Side-chain swaps in a nanobody against a bacterial SH3 domain-containing protein

The starting design is a nanobody of 116 residues, modelled with all three of its binding loops (CDR1, CDR2 and CDR3) against a bacterial SH3 domain-containing protein.

Target sequence: MIFAVSLFAFGGSASAATFTPKAEPDVSILASGGTVGIYGANMRSCSKVSCSTITTFSSGKTITGTWVTGEYVQGHYTNSDKWLKVTYAGATGFVSVTTLSYYYGL

Starting design: EVQLVESGGGLVQAGGSLGLSCSASGLSGPFAAMGWYRQAPGKQREFVARITATGYTKYADTVKGRFTISRDNAKNTVYLQMNSLKPEDTAVYYCSSYDDDDNQYWGQGTLVTVSS

Predicted complex (target, then binder):
């Protein structure tokens, strides 16, 4: 997996994931997603922290979806108004990018 | 092997109530979501209700306010309380579940008949 830039991890510019051209792209590097950080993540019913929690994701879970703009959140890894719209377990919900230790396609 | 077994279907008069249950086995922890779909003769299967392991619920507009979904995570069992039943609620009701890897499972179905 080629990792996208992790913008504020460890206080530095995130390393840009190098998109290495291959004869066969084997990862959906044009897709959007990320990895849930050590504090876990809520999948919420809308893109605000006040919205109900549909379900939770444990640290290390990989999730995919599409980026949308929502409520601005100050988080542990980054501060952002970007949320990942996710379909999981038959439900559609929103995960703040600020809960992801790694994300791509943004 | 994941198995879902529905019970509680039957014949009921319009305006009446009926409770369905579905026991799930084959996964050591709770399913990520459990729910109900229904299929009337000659129609496509349609969503009825779903409940996640955290207790978040969603209902089809046609049943909202009349049906209540609940679950017991320790028993991996989901329930559907159906009140104010109408003839148009007549269908085979299917239990469904999702595991943590987004795999969906189906029960065999239980028939609910609402007579006018």

Residues are numbered sequentially along each chain, not by an antibody scheme. All structures and binding outcomes here are computed estimates, and none has been measured.

The binder covers two neighbouring patches. At the first, its Thr52 and Thr54 hydrogen-bond to the backbone of target Ile54, on a strand, while its Tyr56 lies against target Ser45, Ser52 and Ile54. The second runs from target Tyr88 into the loop residues Ala89 and Gly90. Binder Ala32, Ala33 and Tyr98 pack here, and binder Arg50, Asp100 and Asp102 supply hydrogen bonds.

Each candidate makes one swap in the working design, the best binder so far, and is compared with it.

1. Consider Y98L in CDR3. Does it raise, lower or preserve binding? Prediction: It lowers binding sharply. Binder Tyr98 rests on target Ala89 and Gly90, and with leucine the complex cannot be modelled reliably. A flat ring may cover these small residues better than a branched chain does. Tyr98 stays.

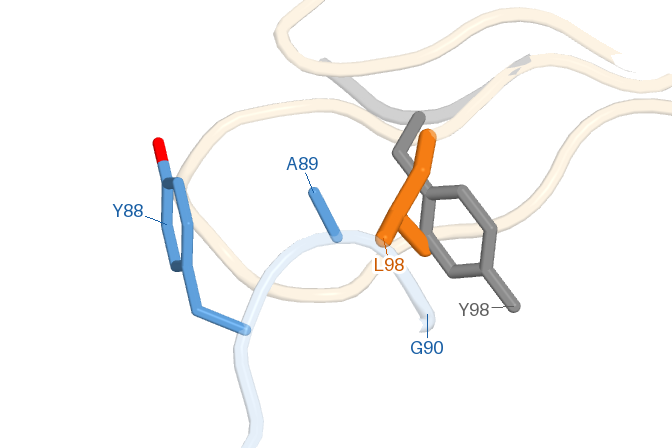
Y98L is laid onto the earlier design's pose, with the old side chain gray, the new one orange, and target Tyr88, Ala89 and Gly90 blue. These views use one predicted model apiece and draw its polar contacts as dashes; the discussion ignores those that don't recur across predictions.

2. Would you expect K58S in CDR2 to destabilise the complex? Prediction: No, the complex is likely stabilised. Neither the long, charged lysine nor the small serine keeps a lasting contact with the target, so the contacts do not explain the gain. K58S enters the working design.

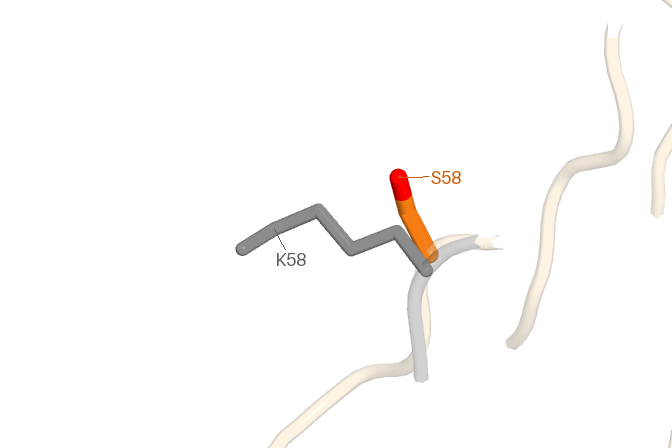
K58S is shown with no target residue close enough to draw.

3. What's the likely effect of D102M in CDR3? Prediction: Likely a large loss in binding. Binder Asp102 sits against target Tyr88 and hydrogen-bonds to the backbone of target Ala89. Methionine yields no dependable binding arrangement, perhaps because its nonpolar chain is a poor partner for that backbone. Asp102 is kept.

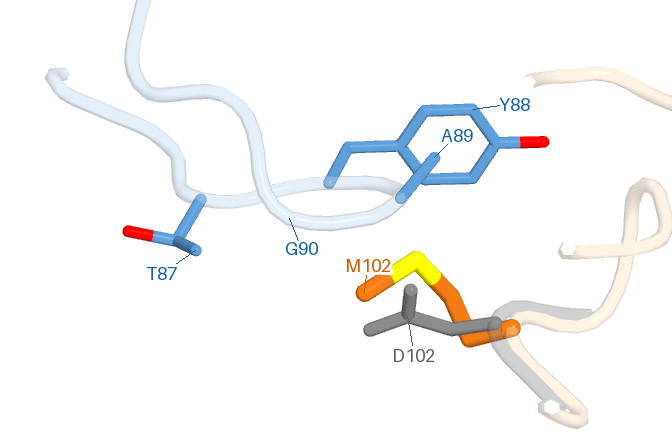
D102M appears beside target Thr87, Tyr88, Ala89 and Gly90.

4. True or false: D102E would boost the binder's affinity. Prediction: False; modelled affinity goes down. Glutamate keeps the negative charge, the packing against target Tyr88 and the bond to the target's Ala89 backbone. The contacts therefore do not explain the drop, though the longer chain may fit less comfortably. The swap is set aside.

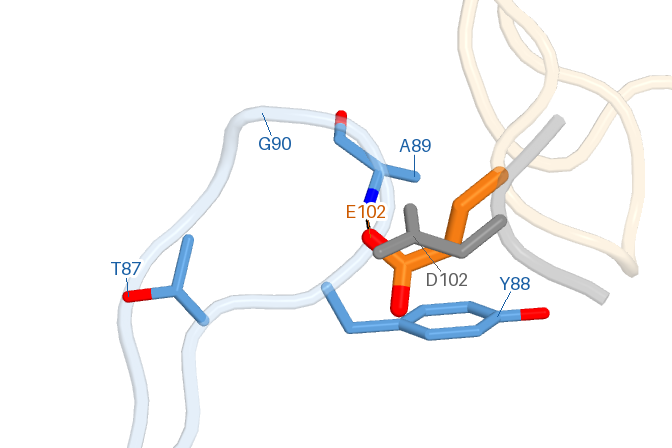
D102E is shown with target Thr87, Tyr88, Ala89 and Gly90.

5. Classify the effect of D99L in CDR3 on affinity: enhancing, neutral or detrimental? Prediction: Strongly detrimental. Binder Asp99 only grazes target Tyr88, yet the leucine variant cannot be placed on the target with confidence. So slight a contact explains little; the aspartate may instead help shape CDR3. Asp99 remains.

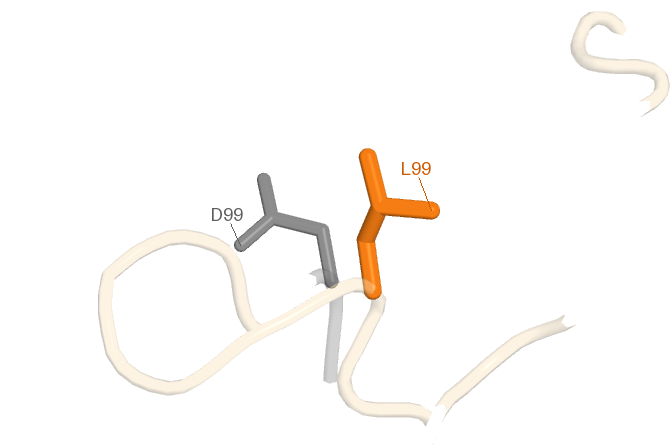
D99L is shown without target residues, as none lies near enough.

6. Would the T54I variant, changed in CDR2, be a stronger or a weaker candidate for binding? Prediction: Stronger, it seems. In the working design, binder Thr54 hydrogen-bonds to the backbone of target Thr53 and Ile54 and touches target Thr55. Isoleucine gives up those bonds and packs along the same stretch, while binder Tyr56 loses touch with target Ser45. The strand evidently accepts a nonpolar neighbour, though the new packing need not be the cause of the gain. T54I is carried forward.

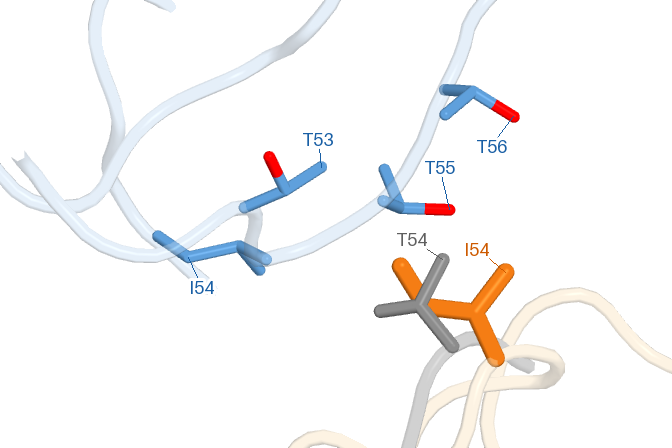
T54I appears alongside target Thr53, Ile54, Thr55 and Thr56.

7. Consider D100Y in CDR3. Does it raise, lower or preserve binding? Prediction: It lowers binding greatly. Binder Asp100 hydrogen-bonds through its own backbone to target Lys61 and Tyr88. Tyrosine has the same backbone atoms, yet no trustworthy pose emerges. Its bulk, or the loss of negative charge near the target lysine, may be responsible. Asp100 stays.

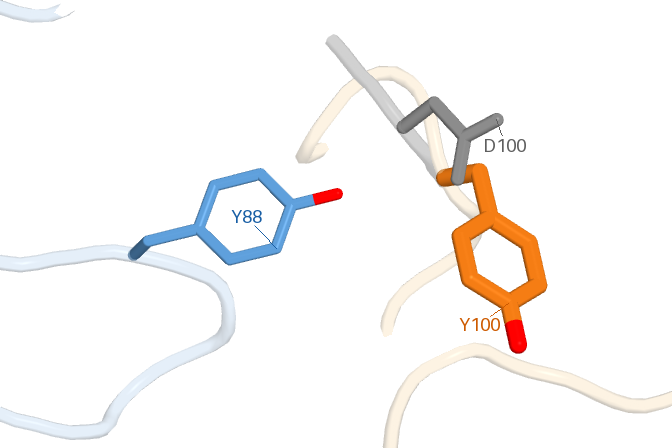
D100Y is shown next to target Tyr88.

8. Would you expect Y56A in CDR2 to destabilise the complex? Prediction: Yes, the complex is likely much less stable. Binder Tyr56 spans target Ser52 and Ile54, whereas alanine reaches only the latter. A new contact between binder Arg50 and target Ala91 apparently cannot make up for the ring's broad surface. Tyr56 is retained.

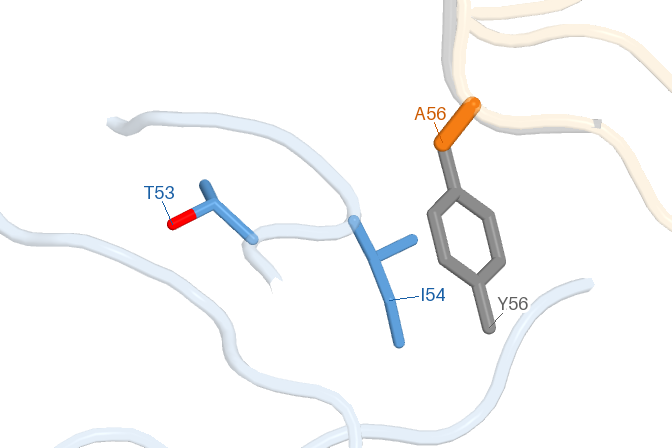
Y56A is shown near target Thr53 and Ile54, with the old binder laid onto the new pose.

9. What's the likely effect of T52F in CDR2? Prediction: Likely a gain in binding. Binder Thr52 touches target Ile54 and hydrogen-bonds to its backbone. Phenylalanine loses that bond but nestles among target Ile54, Thr55, Ala89 and Ala91, and binder Arg50 gains a bond to the target's Ala89 backbone. The ring probably helps by bridging the largely nonpolar surface between the two patches. T52F joins the working design.

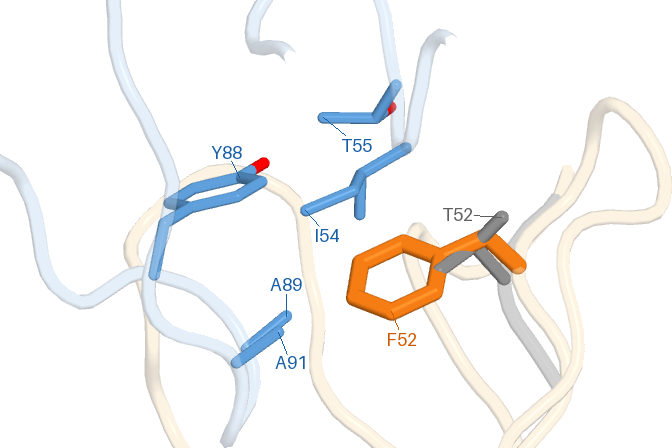
T52F appears among target Ile54, Thr55, Tyr88, Ala89 and Ala91.

10. True or false: Y98G would boost the binder's affinity. Prediction: False; expected affinity falls steeply. With no side chain, glycine loses the tyrosine's hold on target Ala89 and Gly90. Target Tyr88 also loses its bond to the backbone of binder Asp100 and its packing with binder Asp102, suggesting that the ring helps position the rest of CDR3. The swap is dropped.

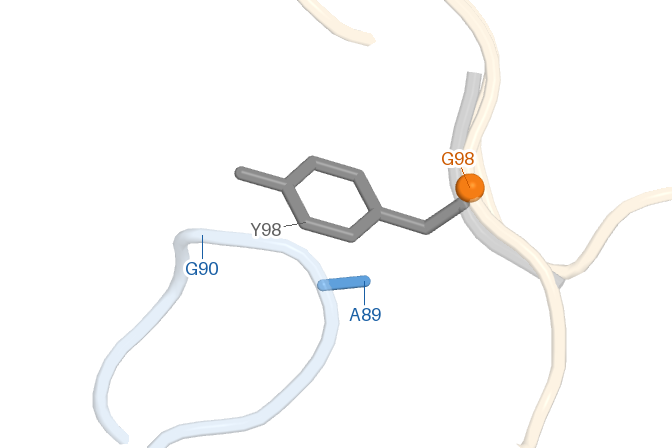
Y98G is shown with target Ala89 and Gly90.

11. Classify the effect of D102H on affinity: enhancing, neutral or detrimental? Prediction: Detrimental. Histidine still lies against target Tyr88 but lacks the aspartate's bond to the target's Ala89 backbone. Binder Asp100 gains a salt bridge with target Lys61 and trades its backbone bond to target Tyr88 for a side-chain one, seemingly without compensating. Together with methionine and glutamate, this suggests that both shortness and acidity matter at position 102. Asp102 stays.

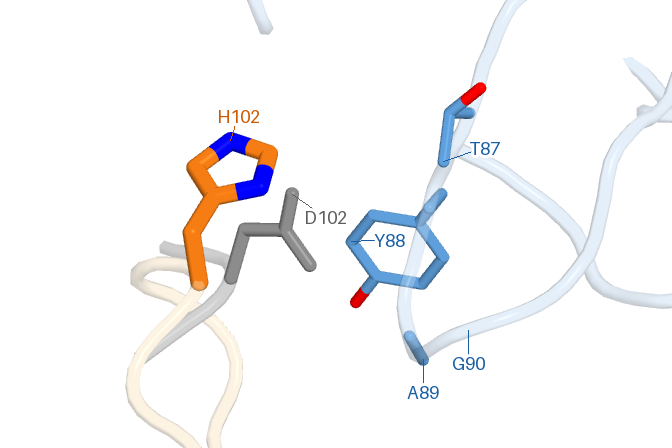
D102H appears beside target Thr87, Tyr88, Ala89 and Gly90.

12. Would the Y98M variant be a stronger or a weaker candidate for binding? Prediction: Much weaker, it seems. Methionine keeps the tyrosine's contact with target Ala89 but misses Gly90, and binder Asp100 bonds to target Tyr88 through its side chain instead of its backbone. A flexible hydrophobic chain appears to be a poor substitute for the ring. Tyr98 is kept.

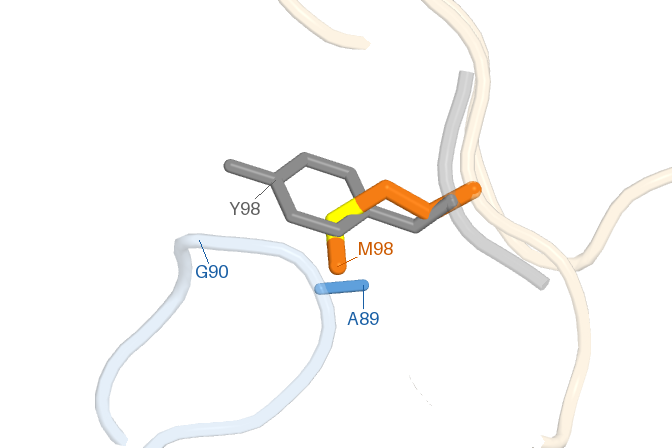
Y98M is shown next to target Ala89 and Gly90.

13. Consider A32Y in CDR1. Does it raise, lower or preserve binding? Prediction: It lowers binding. Binder Ala32 fits against target Tyr88, whereas the larger tyrosine merely brushes target Thr55 and Tyr88. Binder Phe52 and the backbone of binder Asp99 pick up contacts with target Tyr88, but binder Tyr98 comes off target Gly90. The added bulk may disturb a close fit. Ala32 remains.

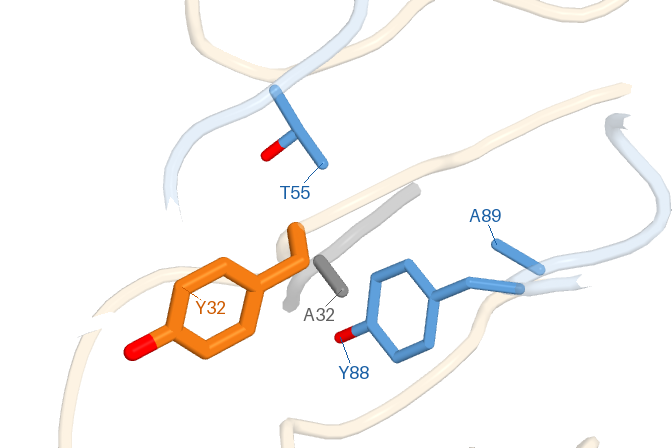
A32Y appears with target Thr55, Tyr88 and Ala89.

14. Would you expect I54G in the binder to destabilise the complex? Prediction: No, stability likely stays about the same. The isoleucine lies along target Thr53, Ile54 and Thr55, and glycine maintains none of that contact. This packing thus seems dispensable, at least with binder Phe52 present, and the earlier gain may have owed something to removing threonine. The working design keeps its Ile54.

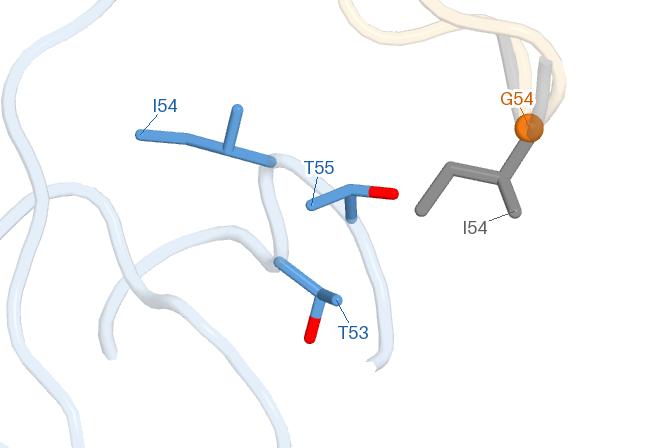
Binder swap I54G is shown alongside target Thr53, Ile54 and Thr55.

15. What's the likely effect of A33V in CDR1? Prediction: Likely a large loss in binding. Binder Ala33 hardly reaches target Ala89, and valine packs against it more fully. However, binder Ala32, Ile54 and Tyr98 lose their respective contacts with target Tyr88, Thr55 and Gly90. The branched side chain may act as a wedge between the surfaces. Ala33 stays.

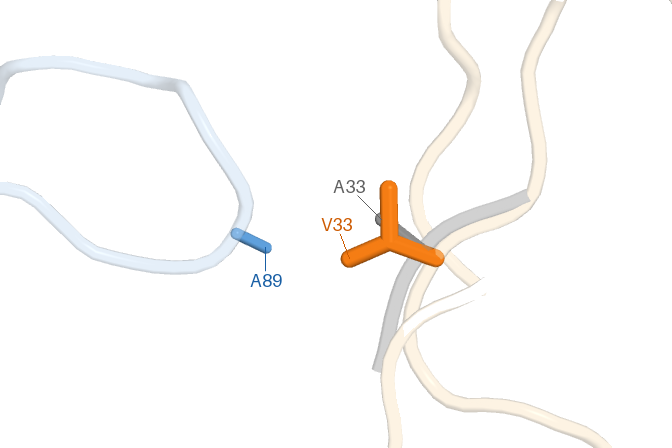
A33V appears next to target Ala89.

16. True or false: D101N in CDR3 would boost the binder's affinity. Prediction: False; computed affinity stays roughly level. Aspartate and its neutral counterpart asparagine both make only glancing contact with target Lys61, so the charge here seems to matter little. Asp101 is left in place.

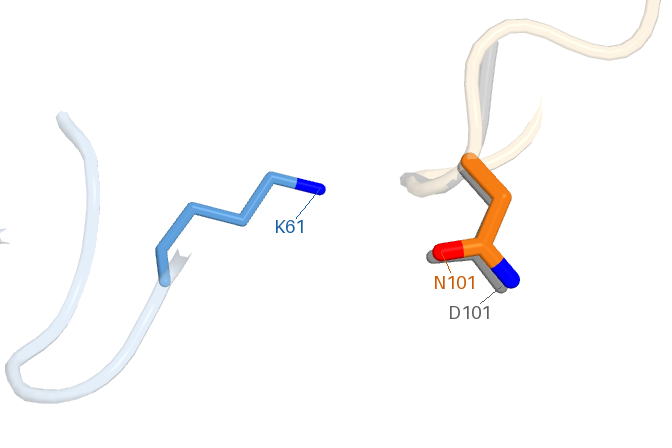
D101N is shown with target Lys61.

17. Classify the effect of Y98L on affinity, now that the binder carries Phe52, Ile54 and Ser58: enhancing, neutral or detrimental? Prediction: Strongly detrimental. The binder shifts, and leucine meets target Tyr88 and Ala89 where tyrosine covered Ala89 and Gly90. Binder Arg50 gains packing on target Ala89, and binder Asp102 forms a salt bridge with target Lys61 and a hydrogen bond to target Tyr88. In exchange, Asp102 releases the target's Ala89 backbone, and the backbone of binder Asp100 releases target Tyr88. The new contacts appear to be worth less than the arrangement the tyrosine supports. Tyr98 is retained.

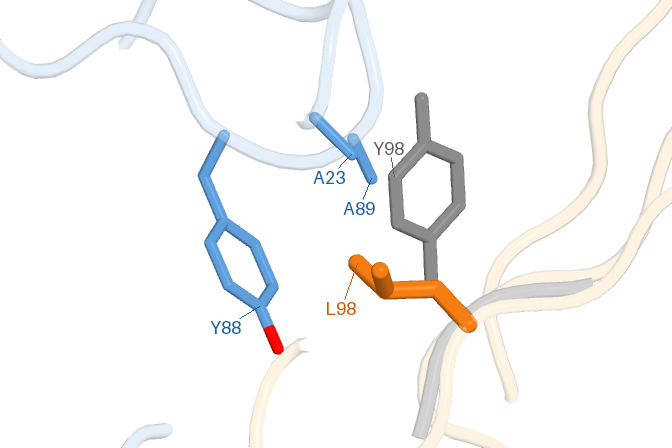
Y98L is shown near target Ala23, Tyr88 and Ala89, with the old binder laid onto the new pose.

18. Would the A32W variant be a stronger or a weaker candidate for binding? Prediction: Far weaker, it seems. Tryptophan loses the alanine's contact with target Tyr88 and finds no consistent replacement. Binder Tyr98 leaves target Gly90, and binder Asp100 loses its backbone bond to target Tyr88. As with tyrosine, there is probably too little room for a ring. Ala32 is kept.

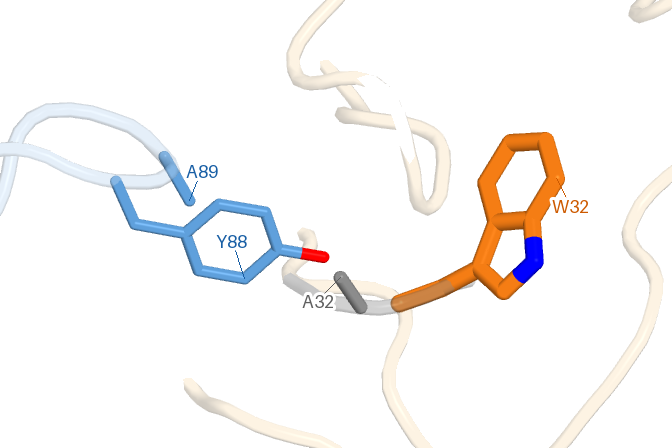
A32W appears beside target Tyr88 and Ala89.

The best design overall carries K58S, T54I and T52F. It is predicted to bind far better than the starting design, and its interface is modelled with confidence.

Final design: EVQLVESGGGLVQAGGSLGLSCSASGLSGPFAAMGWYRQAPGKQREFVARIFAIGYTSYADTVKGRFTISRDNAKNTVYLQMNSLKPEDTAVYYCSSYDDDDNQYWGQGTLVTVSS

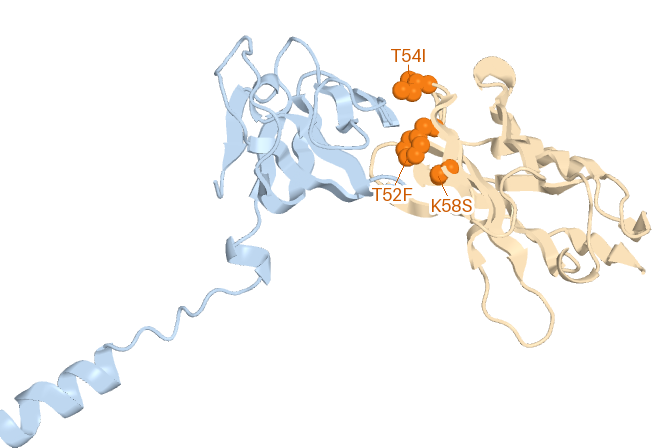
The whole final complex shows the target in pale blue and the binder in pale orange, with the side chains that differ from the start as orange spheres.

For this target, the predictions favor three aromatic side chains on the binder: Phe52 between target Ile54 and Ala89, Tyr56 across target Ser52 and Ile54, and Tyr98 over target Ala89 and Gly90. Around them, they favor a short acid at binder position 102 to meet the target's Ala89 backbone, and aspartate at 100, whose backbone bonds to target Lys61 and Tyr88. Binder Arg50 also bonds to the backbone of the target loop, though no swap tests it.

Binder positions 32 and 33 fare best as alanine. There is more freedom at 54, where glycine does about as well as isoleucine, and at 101, which accepts asparagine. Serine is preferred to lysine at 58 for reasons the contacts do not show. The predictions argue against adding bulk at 32 or 33, removing the rings at 56 or 98, and replacing the aspartates at 99, 100 or 102 with larger, more hydrophobic residues.